The starting design is a nanobody that lies across a helix and several strands of its target, a toxin from Actinomycetota. Every structure and binding outcome here is computed from models of the complex, not measured.

Target sequence: MAIEWATSADKHGIDRDDALHAIENAVYVEQEFDEPRVPGHSKPWLFIGPPRTLGGPLLEVMVEIVPPRGMVVFHVMQARQKHLDRMKDQP

Starting nanobody: QLQLVESGGGLVQAGGSMRLSCAASRNISNFNMGWHRQAPGKQRELVAKISRTYTFYADSVKGRFTISRDNTKNTVYLQMNSLKVEDTAVYYCAAFDIKSLGSYWGQGTQVTVSS

This is the structural model for those sequences.
Amino acid sequence: MAIEWATSADKHGIDRDDALHAIENAVYVEQEFDEPRVPGHSKPWLFIGPPRTLGGPLLEVMVEIVPPRGMVVFHVMQARQKHLDRMKDQP
Amino acid sequence: QLQLVESGGGLVQAGGSMRLSCAASRNISNFNMGWHRQAPGKQRELVAKISRTYTFYADSVKGRFTISRDNTKNTVYLQMNSLKVEDTAVYYCAAFDIKSLGSYWGQGTQVTVSS
């Protein structure tokens, strides 16, 4: 798994190791949840998962999948309620 | 390929207990495993998740349900205590592999809680 970081991923001051922990331990993953960031790029994925600190607030992490097995993390912050509400699967 | 088969569902009285099992077709030690449920006429919802080092529970089951796994048996469990009628649903085992970005689902097991 190759992981790249856009500068926007650092905007909210979340440690990259906490973002990686959230991806690895995600409680929710939504494939292709939004329109592409850049025309011609893949639709991004949303991960919701915990930071390394026990009891810490869930993080939302957004990535572009880069074939064959890479991703670019472009957004990391404390999960907003609108994304926490998405944690229900659709039938 | 990963195949998941749930078992242990059935009919139980409110206040009772039940344990669900999810047998995996291969080693799951590096997978994020979970249980979801879908009640009639409702959207499927997350119940519990377990990774290598982390567990998560939906608020509606916290304190009543316990997720666990036995990696030597490739099996995930959901212990359900103090069952309520609103816990009635089809329960699905799910797995996510971060290495392949693959998701896998079982076929489900019915849990019916009678008053």
């Amino acid at each position: 798994m190759a992981i790249e970081w856009a500068t926007s991923a650092d905007k909210h001051g979340i440690d990259r190791d906490d973002a990686l922990h959230a991806i690895e331990n995600a409680v929710y993953v939504e494939q292709e949840f939004d329109e592409p960031r850049v025309p011609g790029h893949s639709k991004p994925w949303l991960f919701i998962g915990p930071p390394r600190t026990l009891g810490g607030p869930l993080l939302e992490v957004m990535v572009e999948i880069v074939p064959p097995r890479g991703m670019v993390v472009f957004h990391v912050m404390q999960a907003r309620q609108k994304h926490l509400d998405r944690m229900k699967d659709q039938p | 390929q990963l195949q998941l088969v749930e078992s242990g569902g059935g009919l139980v009285q409110a206040g009772g207990s039940m344990r669900l099992s999810c047998a995996a077709s291969r080693n799951i030690s590096n997978f994020n495993m979970g249980w979801h449920r879908q009640a009639p006429g409702k959207q499927r919802e997350l119940v519990a998740k377990i990774s290598r080092t982390y567990t998560f529970y939906a608020d509606s089951v916290k304190g009543r349900f316990t997720i666990s796994r036995d990696n030597t048996k490739n099996t995930v469990y959901l212990q359900m205590n103090s069952l309520k009628v609103e816990d009635t649903a089809v329960y699905y085992c799910a797995a996510f592999d971060i290495k392949s970005l693959g998701s896998y689902w079982g076929q489900g097991t019915q849990v019916t809680v009678s008053s």

Numbering is sequential along each chain, with no antibody scheme applied. In CDR3, Phe96, Ile98 and Leu101 cover a hydrophobic patch formed by target Met1, Ile23, Val29, Trp45, Phe47 and Ile65. In CDR2, Lys49, Tyr54 and Phe56 gather around target Val27, while Ser51 hydrogen-bonds to target Asn25 at the end of the helix. Asn32 of CDR1 bonds to the backbone of target Glu24, and framework Arg44 forms a salt bridge with target Asp89.

The S51T replacement is predicted to enhance affinity for the target. Threonine keeps serine's hydrogen bond and contact with target Asn25. Elsewhere, binder Tyr54 reaches target Leu58, while CDR3 loses a little packing. The branched side chain may hold the hydroxyl more steadily, though the contacts do not establish that. Thr51 is carried forward.

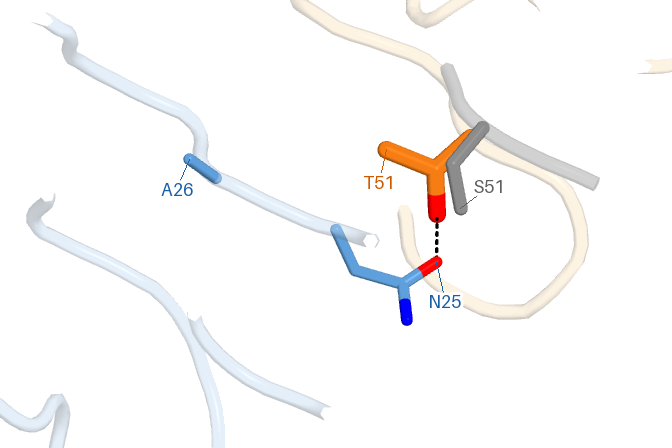
S51T beside target Asn25 and Ala26, with the old side chain gray, the new one orange and target residues blue. Throughout, dashed lines are the polar contacts of just the one model drawn; the description keeps to bonds found in a majority of the models.

The binder is changed by Y54N, F56L, I98W and L101I, and what follows for predicted binding is severe impairment. The original CDR2 rings cover target Val27 and its surroundings, and the CDR3 pair meets the hydrophobic patch. The mutant cannot be placed reliably, so no single replacement can be blamed, and the S51T design stays.

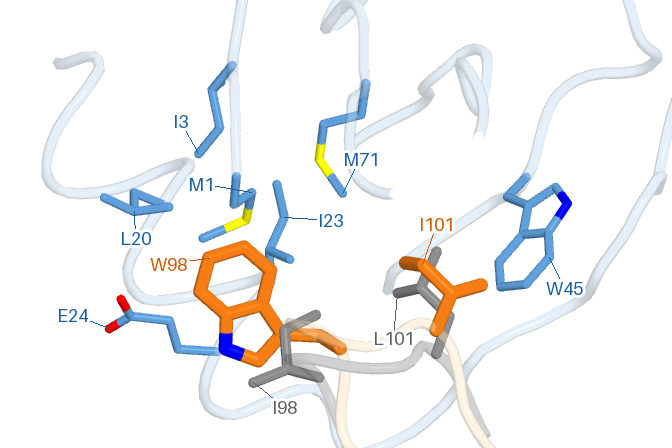
I98W and L101I among target residues including Met1, Ile23 and Trp45.

Our model suggests that R52Q, I98A and L101V greatly hinder recognition of the target. Binder Arg52 only grazes target Asn25, but Ile98 and Leu101 rest against target Ile23, Phe47, Met1 and Trp45. Shortening both plausibly leaves that surface poorly covered, although there is no dependable pose to inspect.

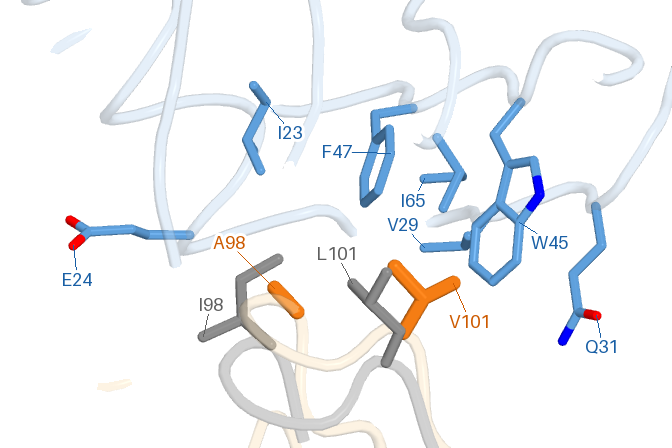
L101V and I98A laid onto the earlier design's pose, near target Ile23, Trp45 and Phe47.

When you put T53N into the binder, predicted affinity rises. Threonine at this CDR2 position hydrogen-bonds to target Asn25. Asparagine bonds to it through the binder's backbone and also lies against it, perhaps fitting the helix end more closely. This becomes the best design so far.

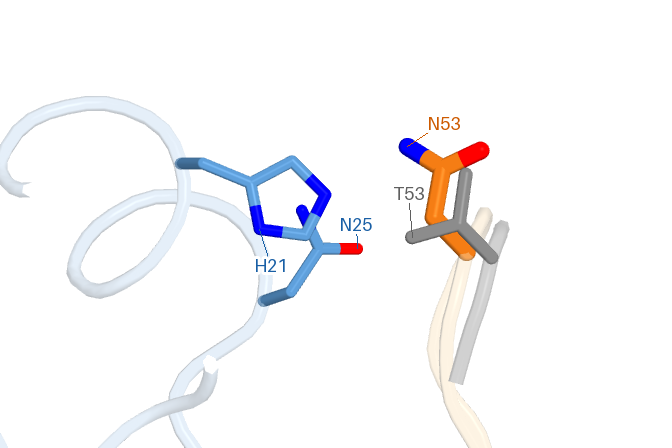
T53N with target His21 and Asn25.

Next come T51S, K99R and L101G. Predicted affinity: much worse. Glycine gives up leucine's contact with target Met1 and Trp45, Ser51 bonds to the backbone of target Asn25, and position 99 stays peripheral. The binder shifts, and its Asn32 and Asn53 lose their bonds to the helix. Removing a hydrophobic anchor is a plausible cause, but it is not isolated here.

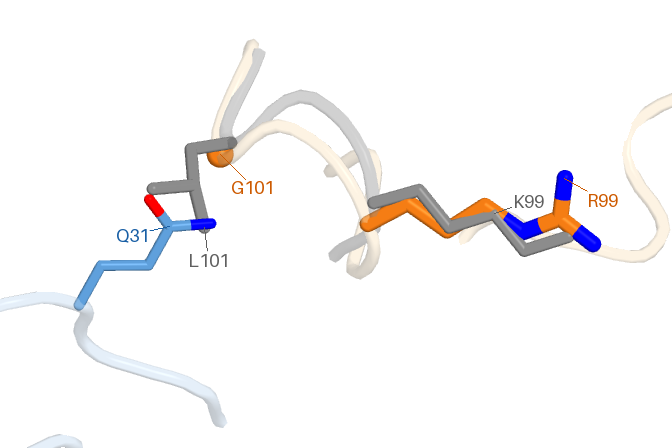
L101G and K99R near target Gln31, with the old binder laid onto the new pose.

The S100A and S103L replacements sharply reduce predicted affinity. These CDR3 serines merely brush the target, Ser100 at target Arg69 and Ser103 at target Gln31 and Pro91. The mutant has no trustworthy pose, and such slight contacts do not explain so large a loss.

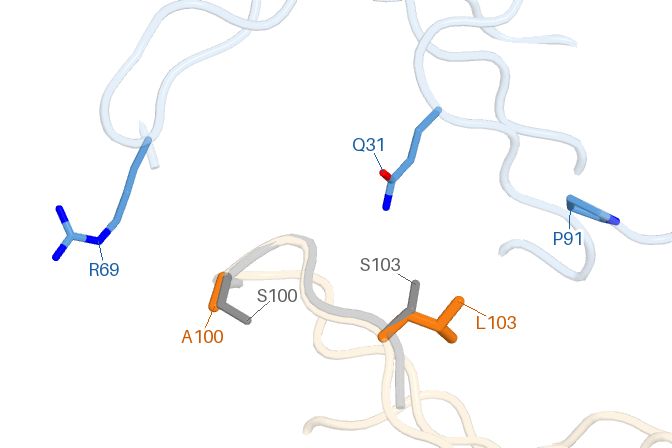
S103L and S100A with target Gln31, Arg69 and Pro91.

The binder is changed by I98L alone, and modelled binding is badly impaired. Isoleucine sits against target Ile23, whereas leucine moves to target Val29. Binder Asn32 and Thr51 lose their hydrogen bonds to the helix, and Lys49 and Phe96 pick up target Gln90. In this setting, moving a side-chain branch seems enough to disturb the wider interface.

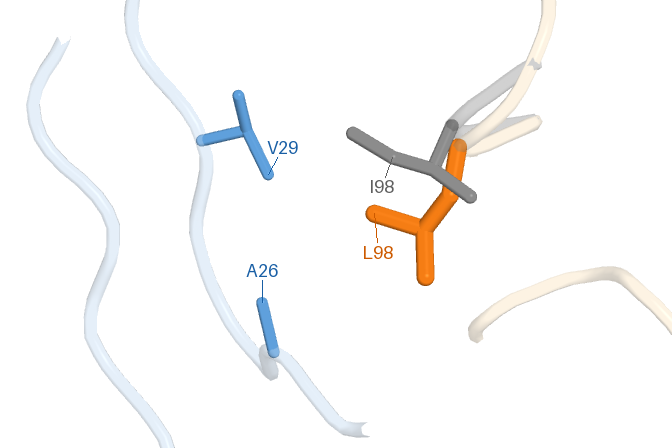
I98L near target Ala26 and Val29, with the old binder laid onto the new pose.

Our model suggests that N53Q and F56Y have little effect on recognition. Binder Gln53 keeps the backbone bond to target Asn25, bonds to it further and reaches target His21. Tyr56 covers target Val27 and Met87 just as phenylalanine does. The added contacts bring no clear benefit, so the best design so far still carries only S51T and T53N.

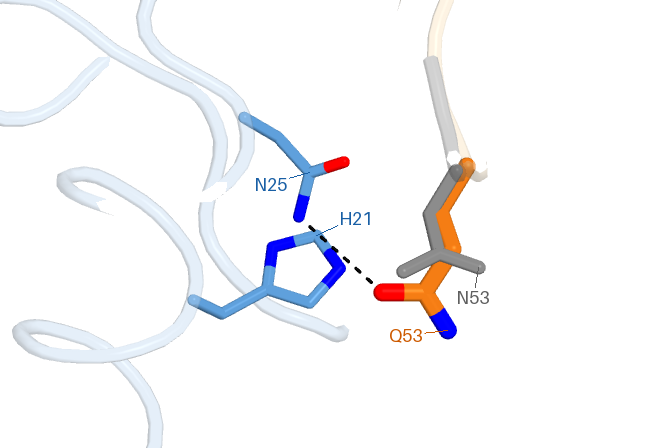
N53Q with target His21 and Asn25.

When you put Y54D, F56N and F96I into the binder, predicted affinity falls steeply. The CDR2 rings covering target Val27, Pro50, Leu58 and Met87 become small polar groups, and the CDR3 ring on target Val29 and Phe47 goes too. Lost hydrophobic burial is a reasonable inference, though the model finds no convincing placement.

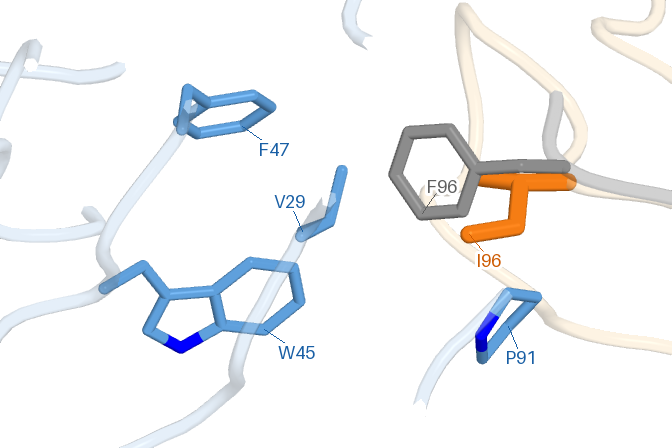
F96I laid onto the earlier design's pose, near target Val29, Trp45 and Phe47.

Now take D97S with I98L. Predicted affinity: improved. Leu98 keeps isoleucine's contact with target Ile23 and adds target Glu24 and Phe47. Binder position 97 has no lasting target contact before or after, yet D97S is all that separates this mutant from I98L alone. Serine may therefore act indirectly, letting CDR3 seat the leucine. Both replacements are kept.

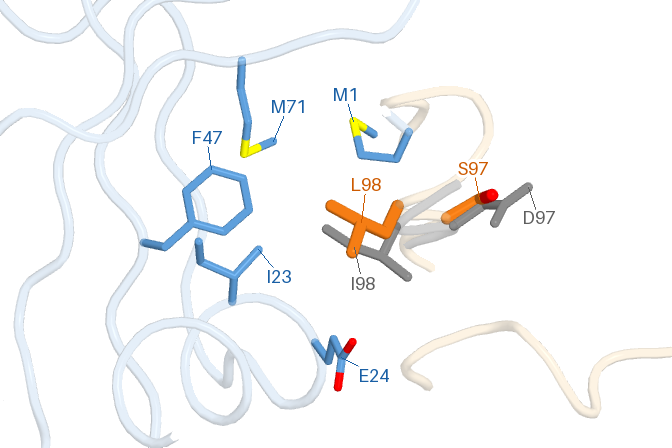
I98L and D97S among target residues including Ile23, Glu24 and Phe47.

The M33I, R52K, T55I and F56Y replacements together enhance predicted affinity. Binder positions 33 and 55 still make no stable contact, Lys52 skims target Asn25 as arginine does, and Tyr56 stays on target Val27 and Met87. Binder Asn32 now leans on target Asn25, and framework Glu45 and Leu46 meet target Lys88 and Val27, respectively, while binder Lys49 loses a bond to the Val27 backbone. The credit cannot be divided, and all four go forward.

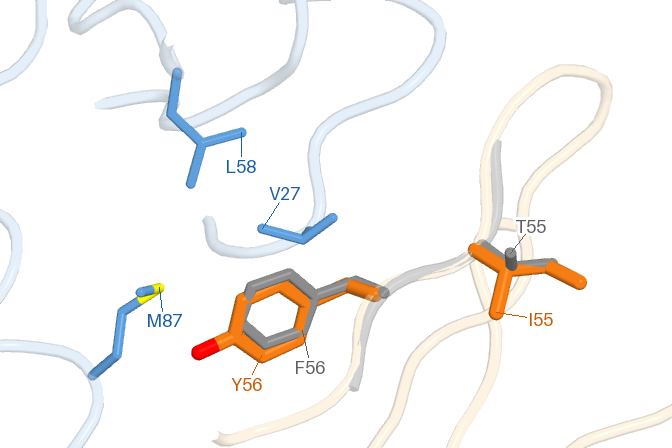
F56Y and T55I with target Val27, Leu58 and Met87.

The binder is changed by K99E, S100L and S103T, and the predicted result is stronger binding. Where Lys99 hardly reaches target Arg69, Glu99 bonds to it through the binder's backbone, so this is no evidence of a salt bridge. Leu100 makes no lasting contact, and Thr103 still grazes target Gln31. Framework His36, Gln43 and Arg44 gain hydrogen bonds to target Gln90, which may contribute. This is now the best design so far.

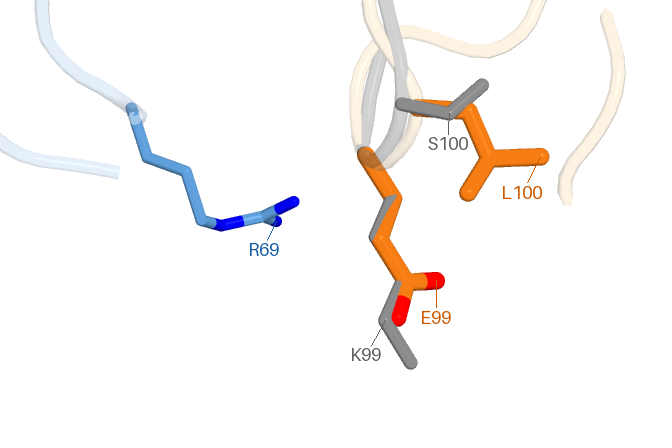
K99E and S100L beside target Arg69.

Our model suggests that N53D, E99L and G102E leave recognition essentially unchanged. Binder Asp53 and Leu99 keep their backbone bonds to target Asn25 and Arg69, and position 102 loses a faint contact with target Gln31. Main-chain bonds need no particular side chain, which may explain the tolerance. None of these is kept.

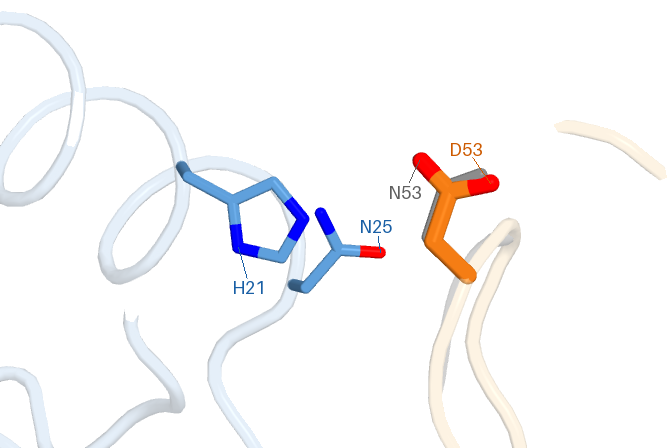
N53D with target His21 and Asn25.

When you put T51V, F96V and E99G into the binder, expected affinity drops sharply. Val51 lacks the hydroxyl that bonds to target Asn25, Val96 lacks the ring that spans target Val29, Trp45 and Phe47, and Gly99 may loosen the backbone facing target Arg69. Any of these could matter, and the mutant has no reliable pose.

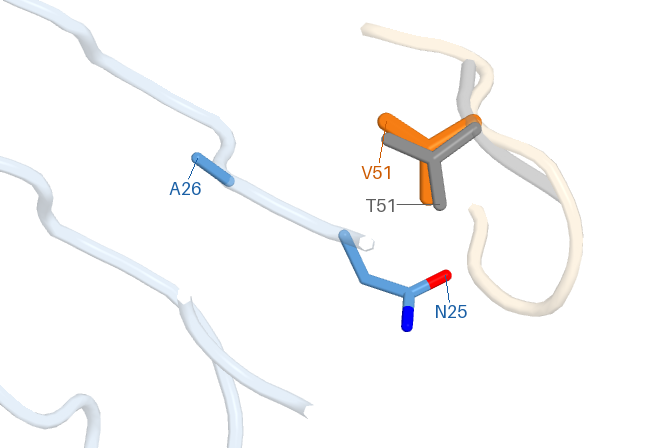
T51V with target Asn25 and Ala26.

Next is the reversion L98I. Predicted affinity: about the same. Isoleucine retains target Met1, Ile23 and Phe47 and gives up only Glu24. With Ser97 and the later replacements in the binder, either isomer appears to fit, which cautions against crediting leucine alone for the earlier gain. Leu98 stays.

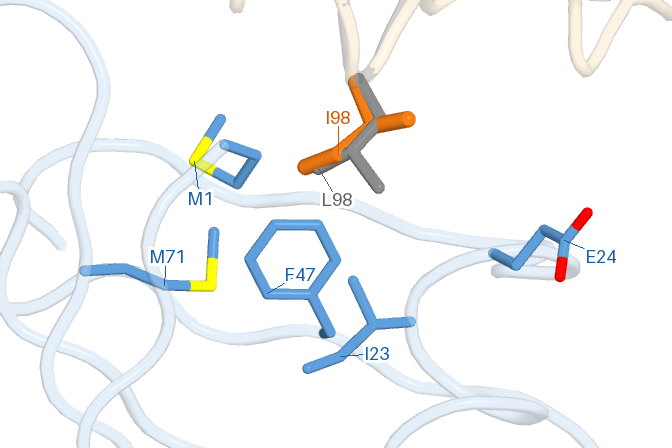
L98I among target Met1, Ile23, Glu24, Phe47 and Met71.

The N53D replacement by itself is roughly neutral for predicted affinity. Aspartate no longer lies against target Asn25 but preserves the backbone bond, which seems sufficient in this design. The binder keeps Asn53.

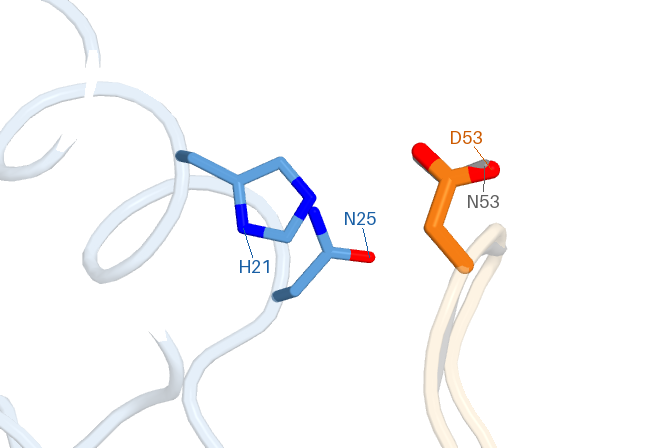
N53D beside target His21 and Asn25.

The binder is changed by Y54F and G102Y, with no clear net effect on modelled binding. Phe54 covers target Val27, Pro50 and Leu58 as tyrosine does, suggesting that the hydroxyl is dispensable. Tyr102 finds no steady partner, binder Leu101 gains target Arg69, and Phe96 loses target Trp45. Neither replacement is adopted.

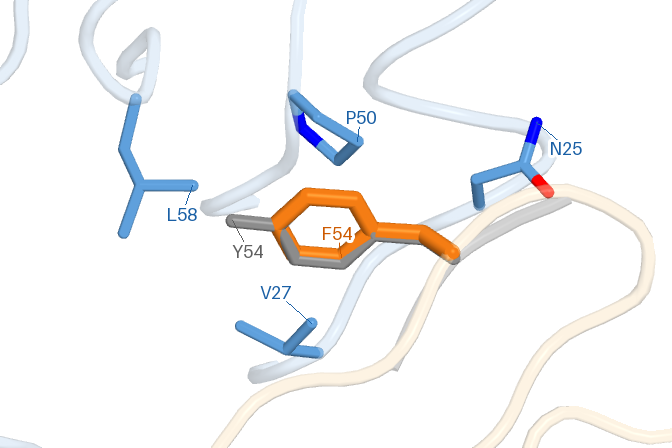
Y54F with target Asn25, Val27, Pro50 and Leu58.

Our model suggests that Y54T and T103S hinder recognition. Thr54 retains target Pro50 but loses Val27 and Leu58, as one might expect without the ring. Ser103 still brushes target Gln31, yet framework His36 and Gln43 lose their bonds to target Gln90. Either replacement could be responsible.

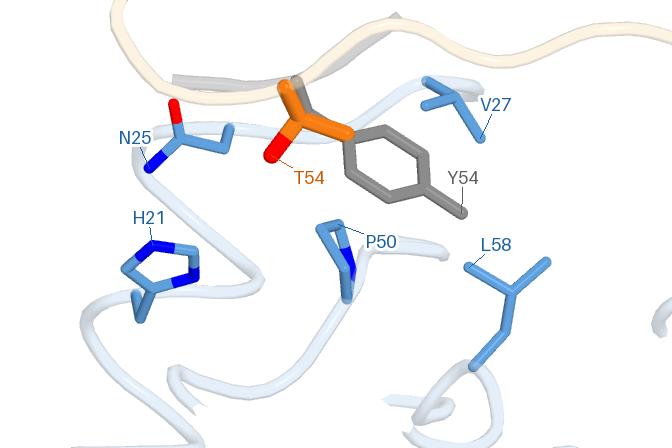
Y54T among target residues including Val27, Pro50 and Leu58.

When you put N32S and L98I into the binder, predicted affinity falls a long way. Asn32 bonds to the backbone of target Glu24 and Ala26 and rests on Asn25, whereas the shorter serine scarcely reaches this segment. Ile98 keeps target Ile23 and Phe47 but loses Met1 and Glu24. Since L98I alone is about neutral, the damage points to N32S, probably through those lost bonds.

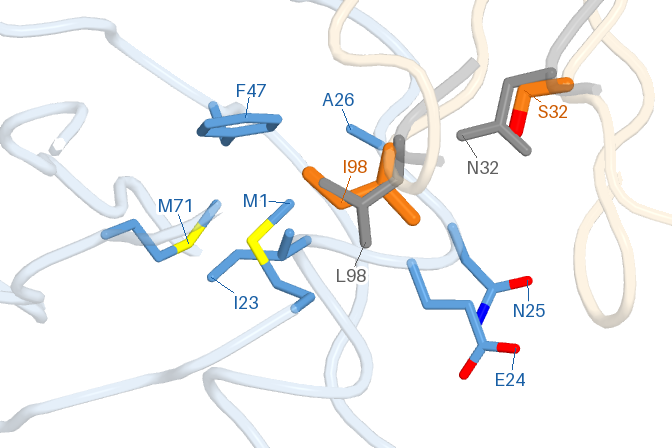
L98I and N32S among target residues including Ile23, Glu24, Asn25 and Ala26.

The best design overall carries M33I, S51T, R52K, T53N, T55I, F56Y, D97S, I98L, K99E, S100L and S103T. It is predicted to bind far better than the starting nanobody, and its interface is modelled with confidence.

Final sequence: QLQLVESGGGLVQAGGSMRLSCAASRNISNFNIGWHRQAPGKQRELVAKITKNYIYYADSVKGRFTISRDNTKNTVYLQMNSLKVEDTAVYYCAAFSLELLGTYWGQGTQVTVSS

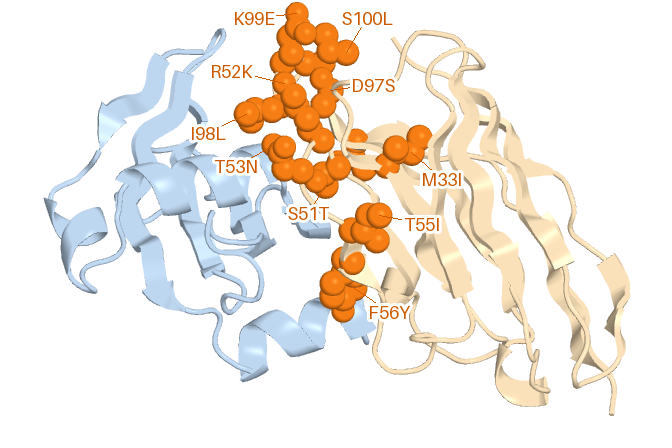
The whole final complex, with the target pale blue, the binder pale orange and side chains that differ from the start as orange spheres.

The predictions favor a binder that pairs a polar grip on the target's helix end with hydrophobic cover of the neighboring strands. For the grip, they favor asparagine at binder position 32, long enough to reach the backbone of target Glu24 and Ala26, and threonine at 51 to bond with target Asn25. Binder position 53 adds a backbone bond, which asparagine, aspartate and glutamine all supply.

For the cover, they favor tyrosine or phenylalanine at binder positions 54 and 56 around target Val27, phenylalanine at 96 over target Val29, Trp45 and Phe47, and leucine at 101. Position 98 accepts leucine or isoleucine when 97 is serine. The binder's backbone at 99 bonds to target Arg69 with either glutamate or leucine, and its framework completes the interface along target Met87 to Gln90.

The clearest things to avoid in the binder are shortening Asn32 to serine and placing Leu98 beside Asp97. Shrinking the side chains at 54, 56, 96, 98 or 101, removing the hydroxyl at 51, and pairing Ala100 with Leu103 also accompany weaker predicted binding, though that evidence comes only from mutants with more than one replacement.